The target is an ABM domain-containing protein.

Target sequence: MSTDNNQIILNIRFKIKPGKKEAFRESLFAMISNFKSEPAFVNAIVSDDLDHSDDLVIYEIWQGTRESWVQHELTKPYRAEYEGALTNLIDDRIVSWLEPVGEWGSTLTNVRQ

Starting binder sequence: SAAFREYRARRLDELEREIYEIQRIKDPEEMARKMPEFKRRAERVIEELEREEEEARRRAAGR

The two are predicted to dock like this:
Amino acid sequence: MSTDNNQIILNIRFKIKPGKKEAFRESLFAMISNFKSEPAFVNAIVSDDLDHSDDLVIYEIWQGTRESWVQHELTKPYRAEYEGALTNLIDDRIVSWLEPVGEWGSTLTNVRQ
Amino acid sequence: SAAFREYRARRLDELEREIYEIQRIKDPEEMARKMPEFKRRAERVIEELEREEEEARRRAAGR
């Protein structure tokens, strides 16, 4: 079996209910605050969509595979409050499972202001 | 193979949908009971998928 350190990426678009964007962002950020404690966590970027103001997009990078993420990360108890609130806050969650094939650059300049 | 990758994605998607339902359970005792059951089942499914993938790879290499 290969022992290369594969990374998996989730790109998730949230279509947020009108008037719920601030509440959803608070819920999402509370859940994300737990990621720094996970050994497999690499990086996450949350972005507004400049053309769709009720959309929010998160790009997450984890060590492992889709299988290990489902087994170890998706089952974490701290996700329950966020998952339980989703039906009241968003209309849709669109998940793309991605594998990196190349990377250029290292840091978004304006994210740290 | 492409067919196996699609099958694997379906199986994983089913697990993902199941855990989303468990995480929405409002009763903490019920969730605490169901989460370990799910974890054991997910482990078995993933192990099965790994075995099936290895078998499929061997058949492809045997050509």
């Amino acid at each position: 079996m290969s022992t290369d350190n594969n990374q998996i990426i989730l790109n998730i678009r949230f279509k947020i209910k009108p008037g719920k964007k601030e509440a959803f962002r608070e819920s999402l950020f509370a859940m994300i605050s737990n990621f720094k404690s996970e050994p497999a966590f690499v990086n996450a970027i949350v972005s507004d969509d400049l053309d769709h103001s009720d959309d929010l997009v998160i790009y997450e990078i984890w060590q492992g595979t889709r299988e290990s993420w489902v087994q170890h990360e998706l089952t974490k108890p701290y996700r329950a409050e966020y998952e339980g609130a989703l039906t009241n806050l968003i209309d849709d969650r669109i998940v793309s499972w991605l594998e990196p094939v190349g990377e250029w650059g290292s840091t978004l300049t304006n994210v740290r202001q | 193979s492409a067919a196996f990758r699609e099958y694997r994605a379906r199986r994983l998607d089913e697990l993902e949908r199941e855990i989303y339902e468990i995480q929405r359970i409002k009763d903490p005792e019920e969730m605490a009971r169901k989460m370990p059951e799910f974890k054991r089942r997910a482990e078995r499914v993933i192990e099965e998928l790994e075995r099936e993938e290895e078998e499929a790879r061997r058949r492809a290499a045997g050509r």

Everything said here about structures and binding comes from computational predictions, and none of it was measured.

We began with I19L, which was predicted to reduce binding. In the starting design, our incumbent, I19 on the binder's first helix rested against the target's L74 and T75. With leucine there, the binder could not be placed reliably. The two side chains are equally large and similarly greasy, so the likely issue was shape: isoleucine branches closer to the backbone, which may have suited this spot.

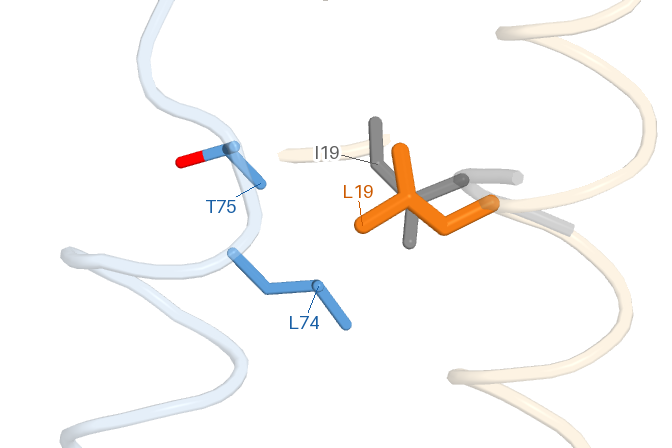
I19L beside target L74 and T75, with the old side chain in gray, the new one in orange and target residues in blue. Each close-up shows one of several predicted models, with close polar atoms joined by dashes; the text goes by what most predictions agree on, which may be fewer bonds.

Under L12M, in the second trial, the predicted affinity moved upward. The binder's L12, also on the first helix, had lain against the target's R66 and E67. Methionine kept both contacts and added V70. Its longer, more flexible side chain presumably reached a hydrophobic surface that leucine could not. This variant became the incumbent.

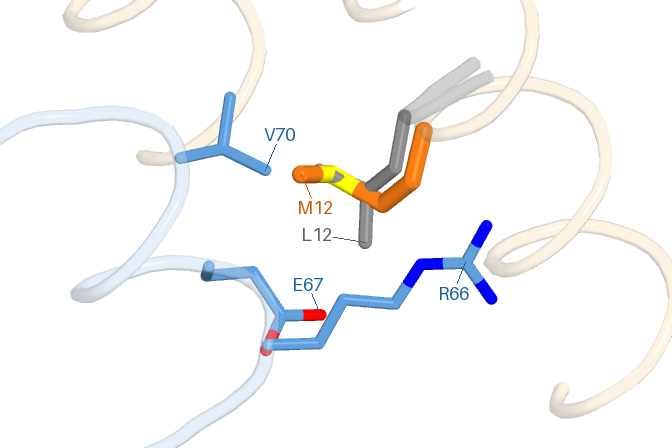
L12M with target R66, E67 and V70.

Once D13E and E16I were made, in the third trial, the modelled interaction was severely undermined. The binder's D13 had only grazed the target's R66, but E16 had formed a salt bridge with that arginine while lying against V70, L74 and W97. The variant had no dependable placement. Isoleucine might seem a natural fit for those hydrophobic neighbors, yet it cannot pair with a charge. I would suspect the lost salt bridge, though the two mutations were not separated.

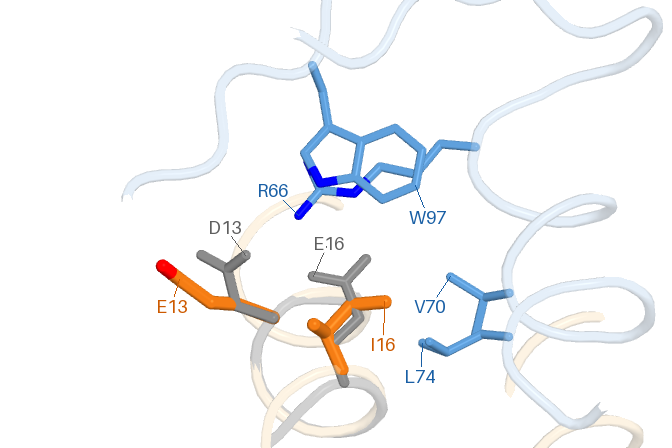
E16I and D13E, laid onto the earlier design's pose, with target R66, V70, L74 and W97.

The fourth trial's variant, Y20A with M35H, was expected to lose a great deal of affinity. The binder's Y20 had spread across the target's L74, E83 and R93, while M35, on the second helix, met T75. No clear binding mode emerged. Alanine removed most of one side chain and histidine made the other more polar, so either could have been responsible.

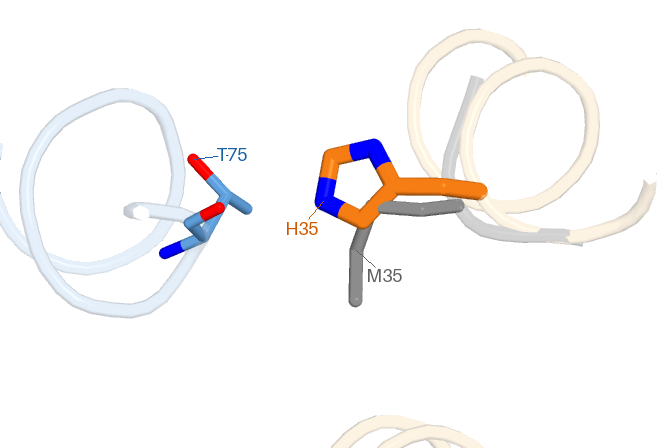
M35H, laid onto the earlier design's pose, with target T75.

In the fifth trial, the binder with A9W, D13E and R24Y was predicted to underperform the incumbent by a wide margin. All three sites were at the fringe: the binder's A9 and D13 brushed the target's R66, and R24 brushed T87. The variant's position on the target was uncertain. Two new aromatic rings may have crowded the rim, but such faint original contacts explained little.

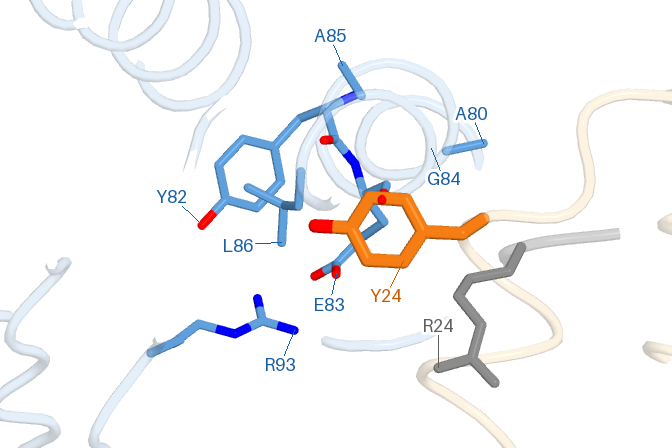
R24Y, laid onto the earlier design's pose, with target A80, Y82, E83, G84, A85, L86 and R93.

The sixth trial combined M35S and K39S, which sharply reduced computed binding. These binder residues sat a turn apart on the second helix, both leaning on the target's T75, and without them the prediction did not settle on an arrangement. Methionine and the stem of lysine both offer long nonpolar surfaces. Serine was probably too short to replace them, and it is also a poorer helix former.

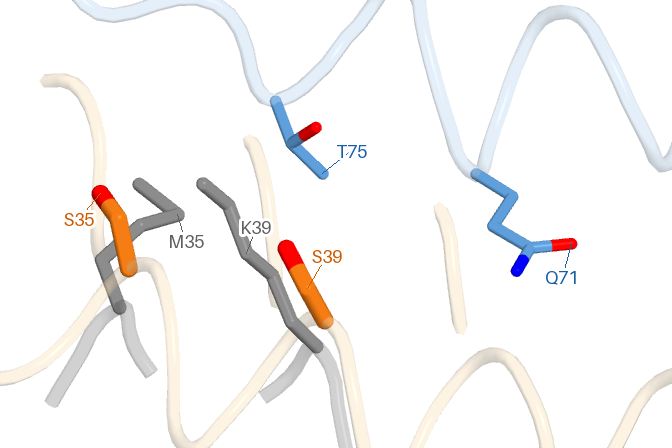
K39S and M35S with target Q71 and T75.

Under Q23K, in the seventh trial, the modelled affinity moved downward. The binder's Q23, on the first helix, had hydrogen-bonded to the backbone of the target's L74 and rested against E83. You might expect lysine to welcome a nearby glutamate, but this variant could not be docked with confidence. The inference was that glutamine's neutral amide had the length and geometry for that backbone bond.

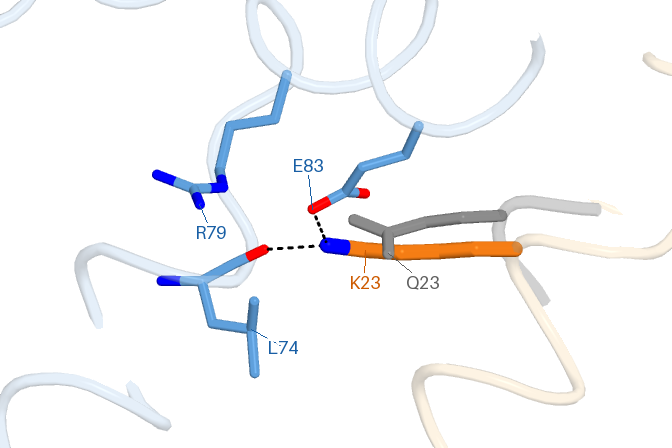
Q23K with target L74, R79 and E83.

Once I19L and K39S were made together, in the eighth trial, the predicted interaction was badly undermined. The binder's I19 and K39 had approached the target's T75 from different helices, with I19 also touching L74, and the variant lacked a trustworthy placement. The drop was larger than with I19L alone, suggesting that shortening K39 carried a cost of its own.

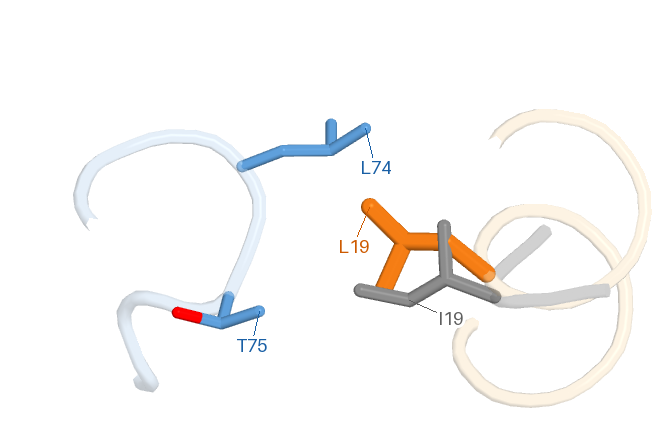
I19L, laid onto the earlier design's pose, with target L74 and T75.

The R8K variant, in the ninth trial, was expected to keep about the incumbent's affinity. The binder's R8, early in the first helix, had formed a salt bridge with the target's E67. Lysine preserved the bridge and also settled against that glutamate. Either positive side chain apparently served, and with no clear gain we kept arginine.

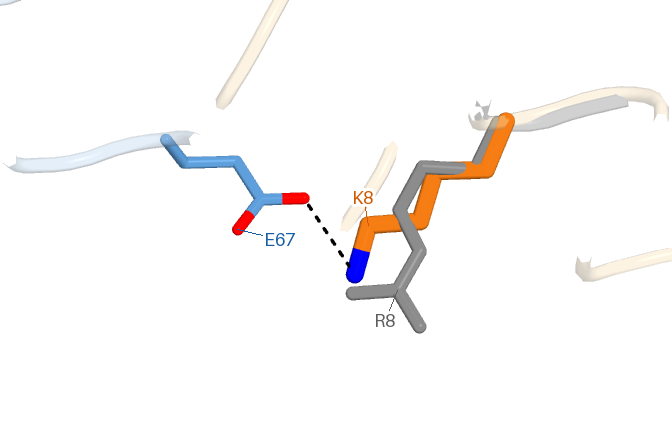
R8K with target E67.

In the tenth trial, the binder with A9H and M35A fell far short of the incumbent in predicted binding. Its A9 had been in marginal contact with the target's R66, and M35 had covered T75. No convincing complex resulted. Every replacement of M35 had now accompanied a large loss, which pointed toward methionine mattering, although each came with a second mutation. Here, histidine might also have crowded R66.

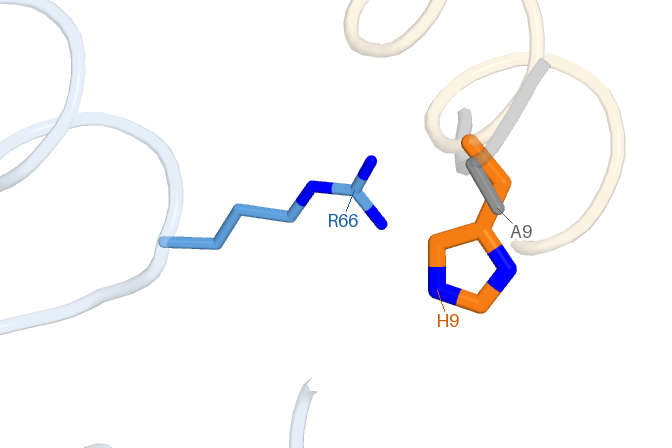
A9H with target R66.

The eleventh trial, E43A, did not appreciably alter computed binding. The binder's E43, on the second helix, had only skimmed the target's Q71, and alanine did the same. Elsewhere, the binder's Q23 picked up a contact with the target's A80, to no evident benefit. The glutamate seemed dispensable, but the incumbent stayed.

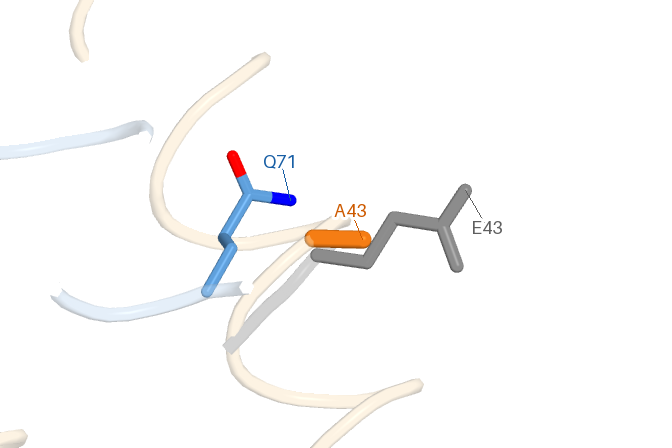
E43A with target Q71.

Under I19L, F38Y and E43S, in the twelfth trial, the expected affinity moved downward. This time the binder's L19 retained the contacts with the target's L74 and T75. On the second helix, F38 had pressed against T75, whereas tyrosine only grazed T75 and V70. S43 turned a faint contact with the target's Q71 into a hydrogen bond. That bond evidently did not rescue the combination, and since I19L had been unfavorable alone, we could not pin the loss on tyrosine.

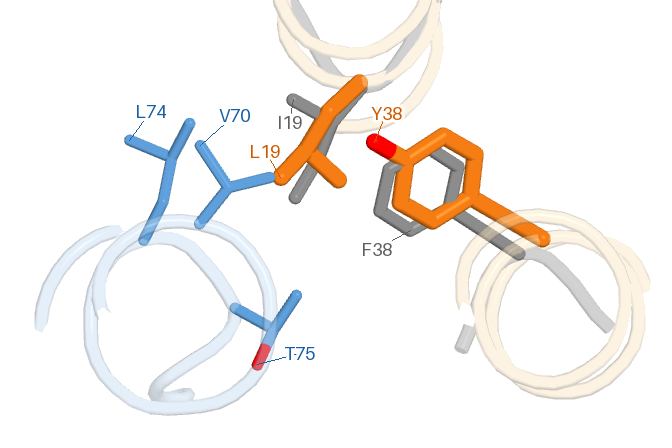
I19L and F38Y with target V70, L74 and T75.

Once Y20I and E47A were made, in the thirteenth trial, the modelled interaction was strengthened. Where the binder's Y20 had touched the target's L74, E83 and R93, isoleucine touched only E83. Position 47, on the second helix, had no lasting contact before or after. The gains appeared nearby: the binder's Q23 added a hydrogen bond to the backbone of the target's K76 and a contact with A80, and R24 bonded to the backbone of E83.

Perhaps removing the ring let this end of the helix sit closer, although alanine at 47 could also have helped by stabilizing its own helix. Both mutations entered the incumbent.

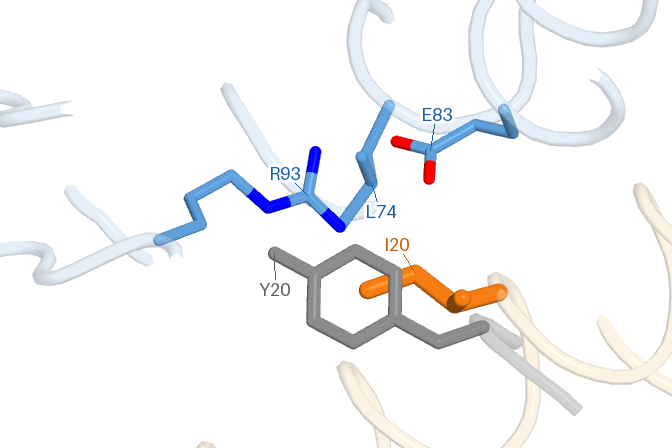
Y20I with target L74, E83 and R93.

The fourteenth trial's variant, E6R with M31R, was predicted to gain a great deal of affinity. Position 6, on the binder's first helix, had no persistent target contact with either residue. On the second helix, R31 lay against the target's A80 just as methionine had. So the contacts did not explain the gain. The target carries more acidic than basic residues, and a more positive binder may have been attracted at longer range. We carried both mutations forward.

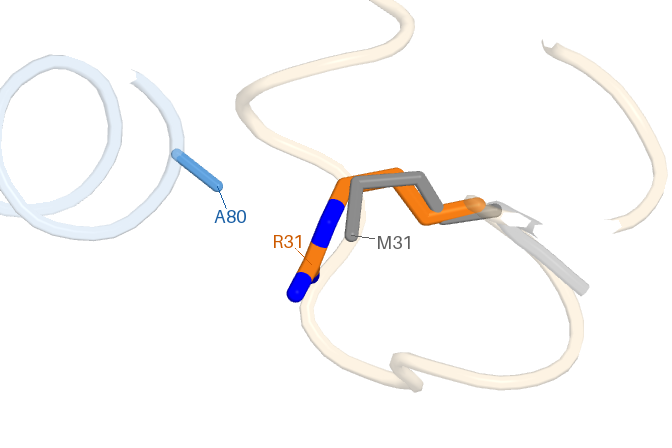
M31R with target A80.

In the fifteenth trial, the binder with R8Q and E16K was computed to underperform the incumbent badly. Its Q8 no longer engaged the target's E67, which R8 had held in a salt bridge. K16 kept only L74, giving up the bridge to R66 and the contacts with V70 and W97. The binder's D13, which by then also paired with R66, lost that bridge too, and Q23 gained a contact with the target's R79.

Putting a positive charge beside an arginine while removing the partner of a glutamate plausibly broke the charge matching in this region, though we could not divide the cost between the mutations.

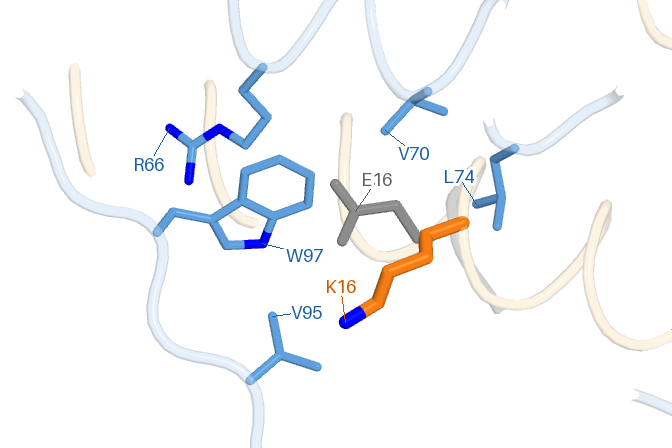
E16K with target R66, V70, L74, V95 and W97.

The sixteenth trial brought together R8K, E18L and E50R, and these greatly reduced predicted binding. The binder's R8 had been paired with the target's E67, while E18 on the first helix and E50 on the second had no regular target contacts. The variant could not be positioned with any certainty. Since R8K had been neutral earlier, suspicion fell on the other two, perhaps acting through the binder's own fold. The contacts offered no explanation, but adding positive charge was clearly not sufficient.

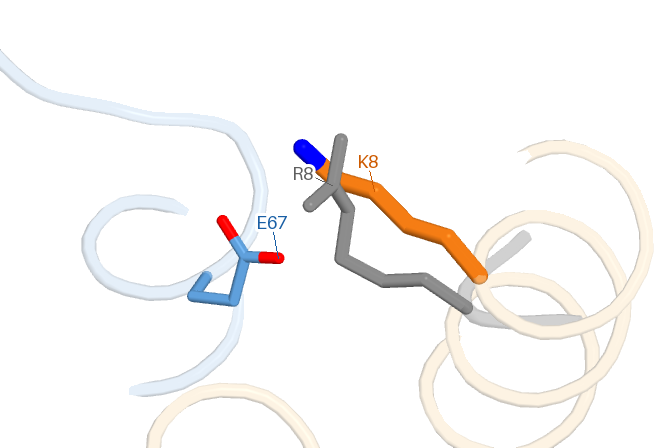
R8K, laid onto the earlier design's pose, with target E67.

Under R8K, E21R and P36A, in the seventeenth trial, the modelled affinity moved upward. The binder's K8 again kept the salt bridge to the target's E67 and nestled against it. Positions 21 and 36 had no stable target contact before or after, and the binder's F38 lost its contact with the target's T75. These changes did not readily account for the gain. Replacing proline may have steadied the second helix, and E21R may have improved the overall charge balance, but neither was tested alone. All three mutations were kept.

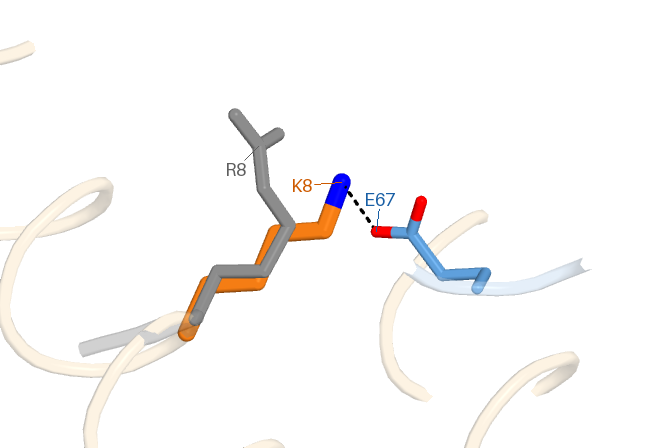
R8K with target E67.

That variant was the best overall, with a confidently modelled interface and far better predicted binding than the starting design. It carried E6R, R8K, L12M, Y20I, E21R, M31R, P36A and E47A.

Final binder sequence: SAAFRRYKARRMDELEREIIRIQRIKDPEERARKMAEFKRRAERVIAELEREEEEARRRAAGR

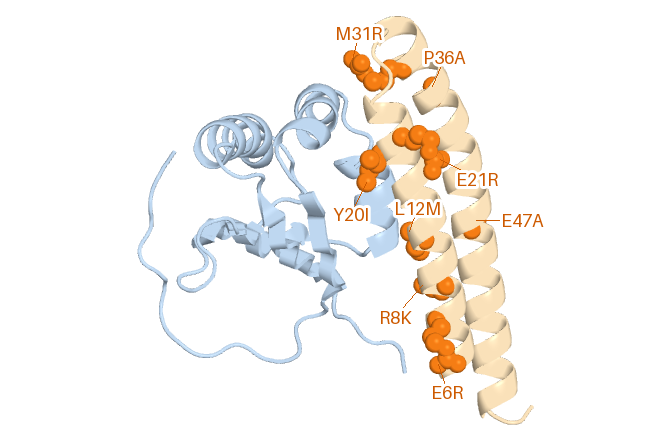
The whole final complex, with the target in pale blue, the binder in pale orange and side chains that differ from the start as orange spheres.

So what did this target want? The predictions favored a first helix with matched charges: lysine or arginine at binder position 8 for the target's E67, and glutamate at 16 for R66. Around those, they favored well-shaped hydrophobic side chains, with methionine at 12 reaching the target's V70 and isoleucine at 19 meeting L74 and T75. Farther along, they favored glutamine at 23 for the backbone of the target's L74 and K76. The best design also placed the binder's I20 against the target's E83, with R24 forming both a salt bridge and a backbone hydrogen bond to that residue, despite lying near the like-charged R93.

On the second helix, the predictions favored keeping the long side chains of M35 and K39 over the target's T75. The binder's R31 against the target's A80 and its untested I46 against E67 and Q71 completed the interface. Arginines at 6 and 21 and alanines at 36 and 47 came with predicted gains, though only in combinations.

The predictions argued most directly against leucine at 19 and lysine at 23. On the less certain evidence of combined mutations, they also disfavored losing the acid at 16, shrinking 35 or 39, and adding rings at 9 or 24.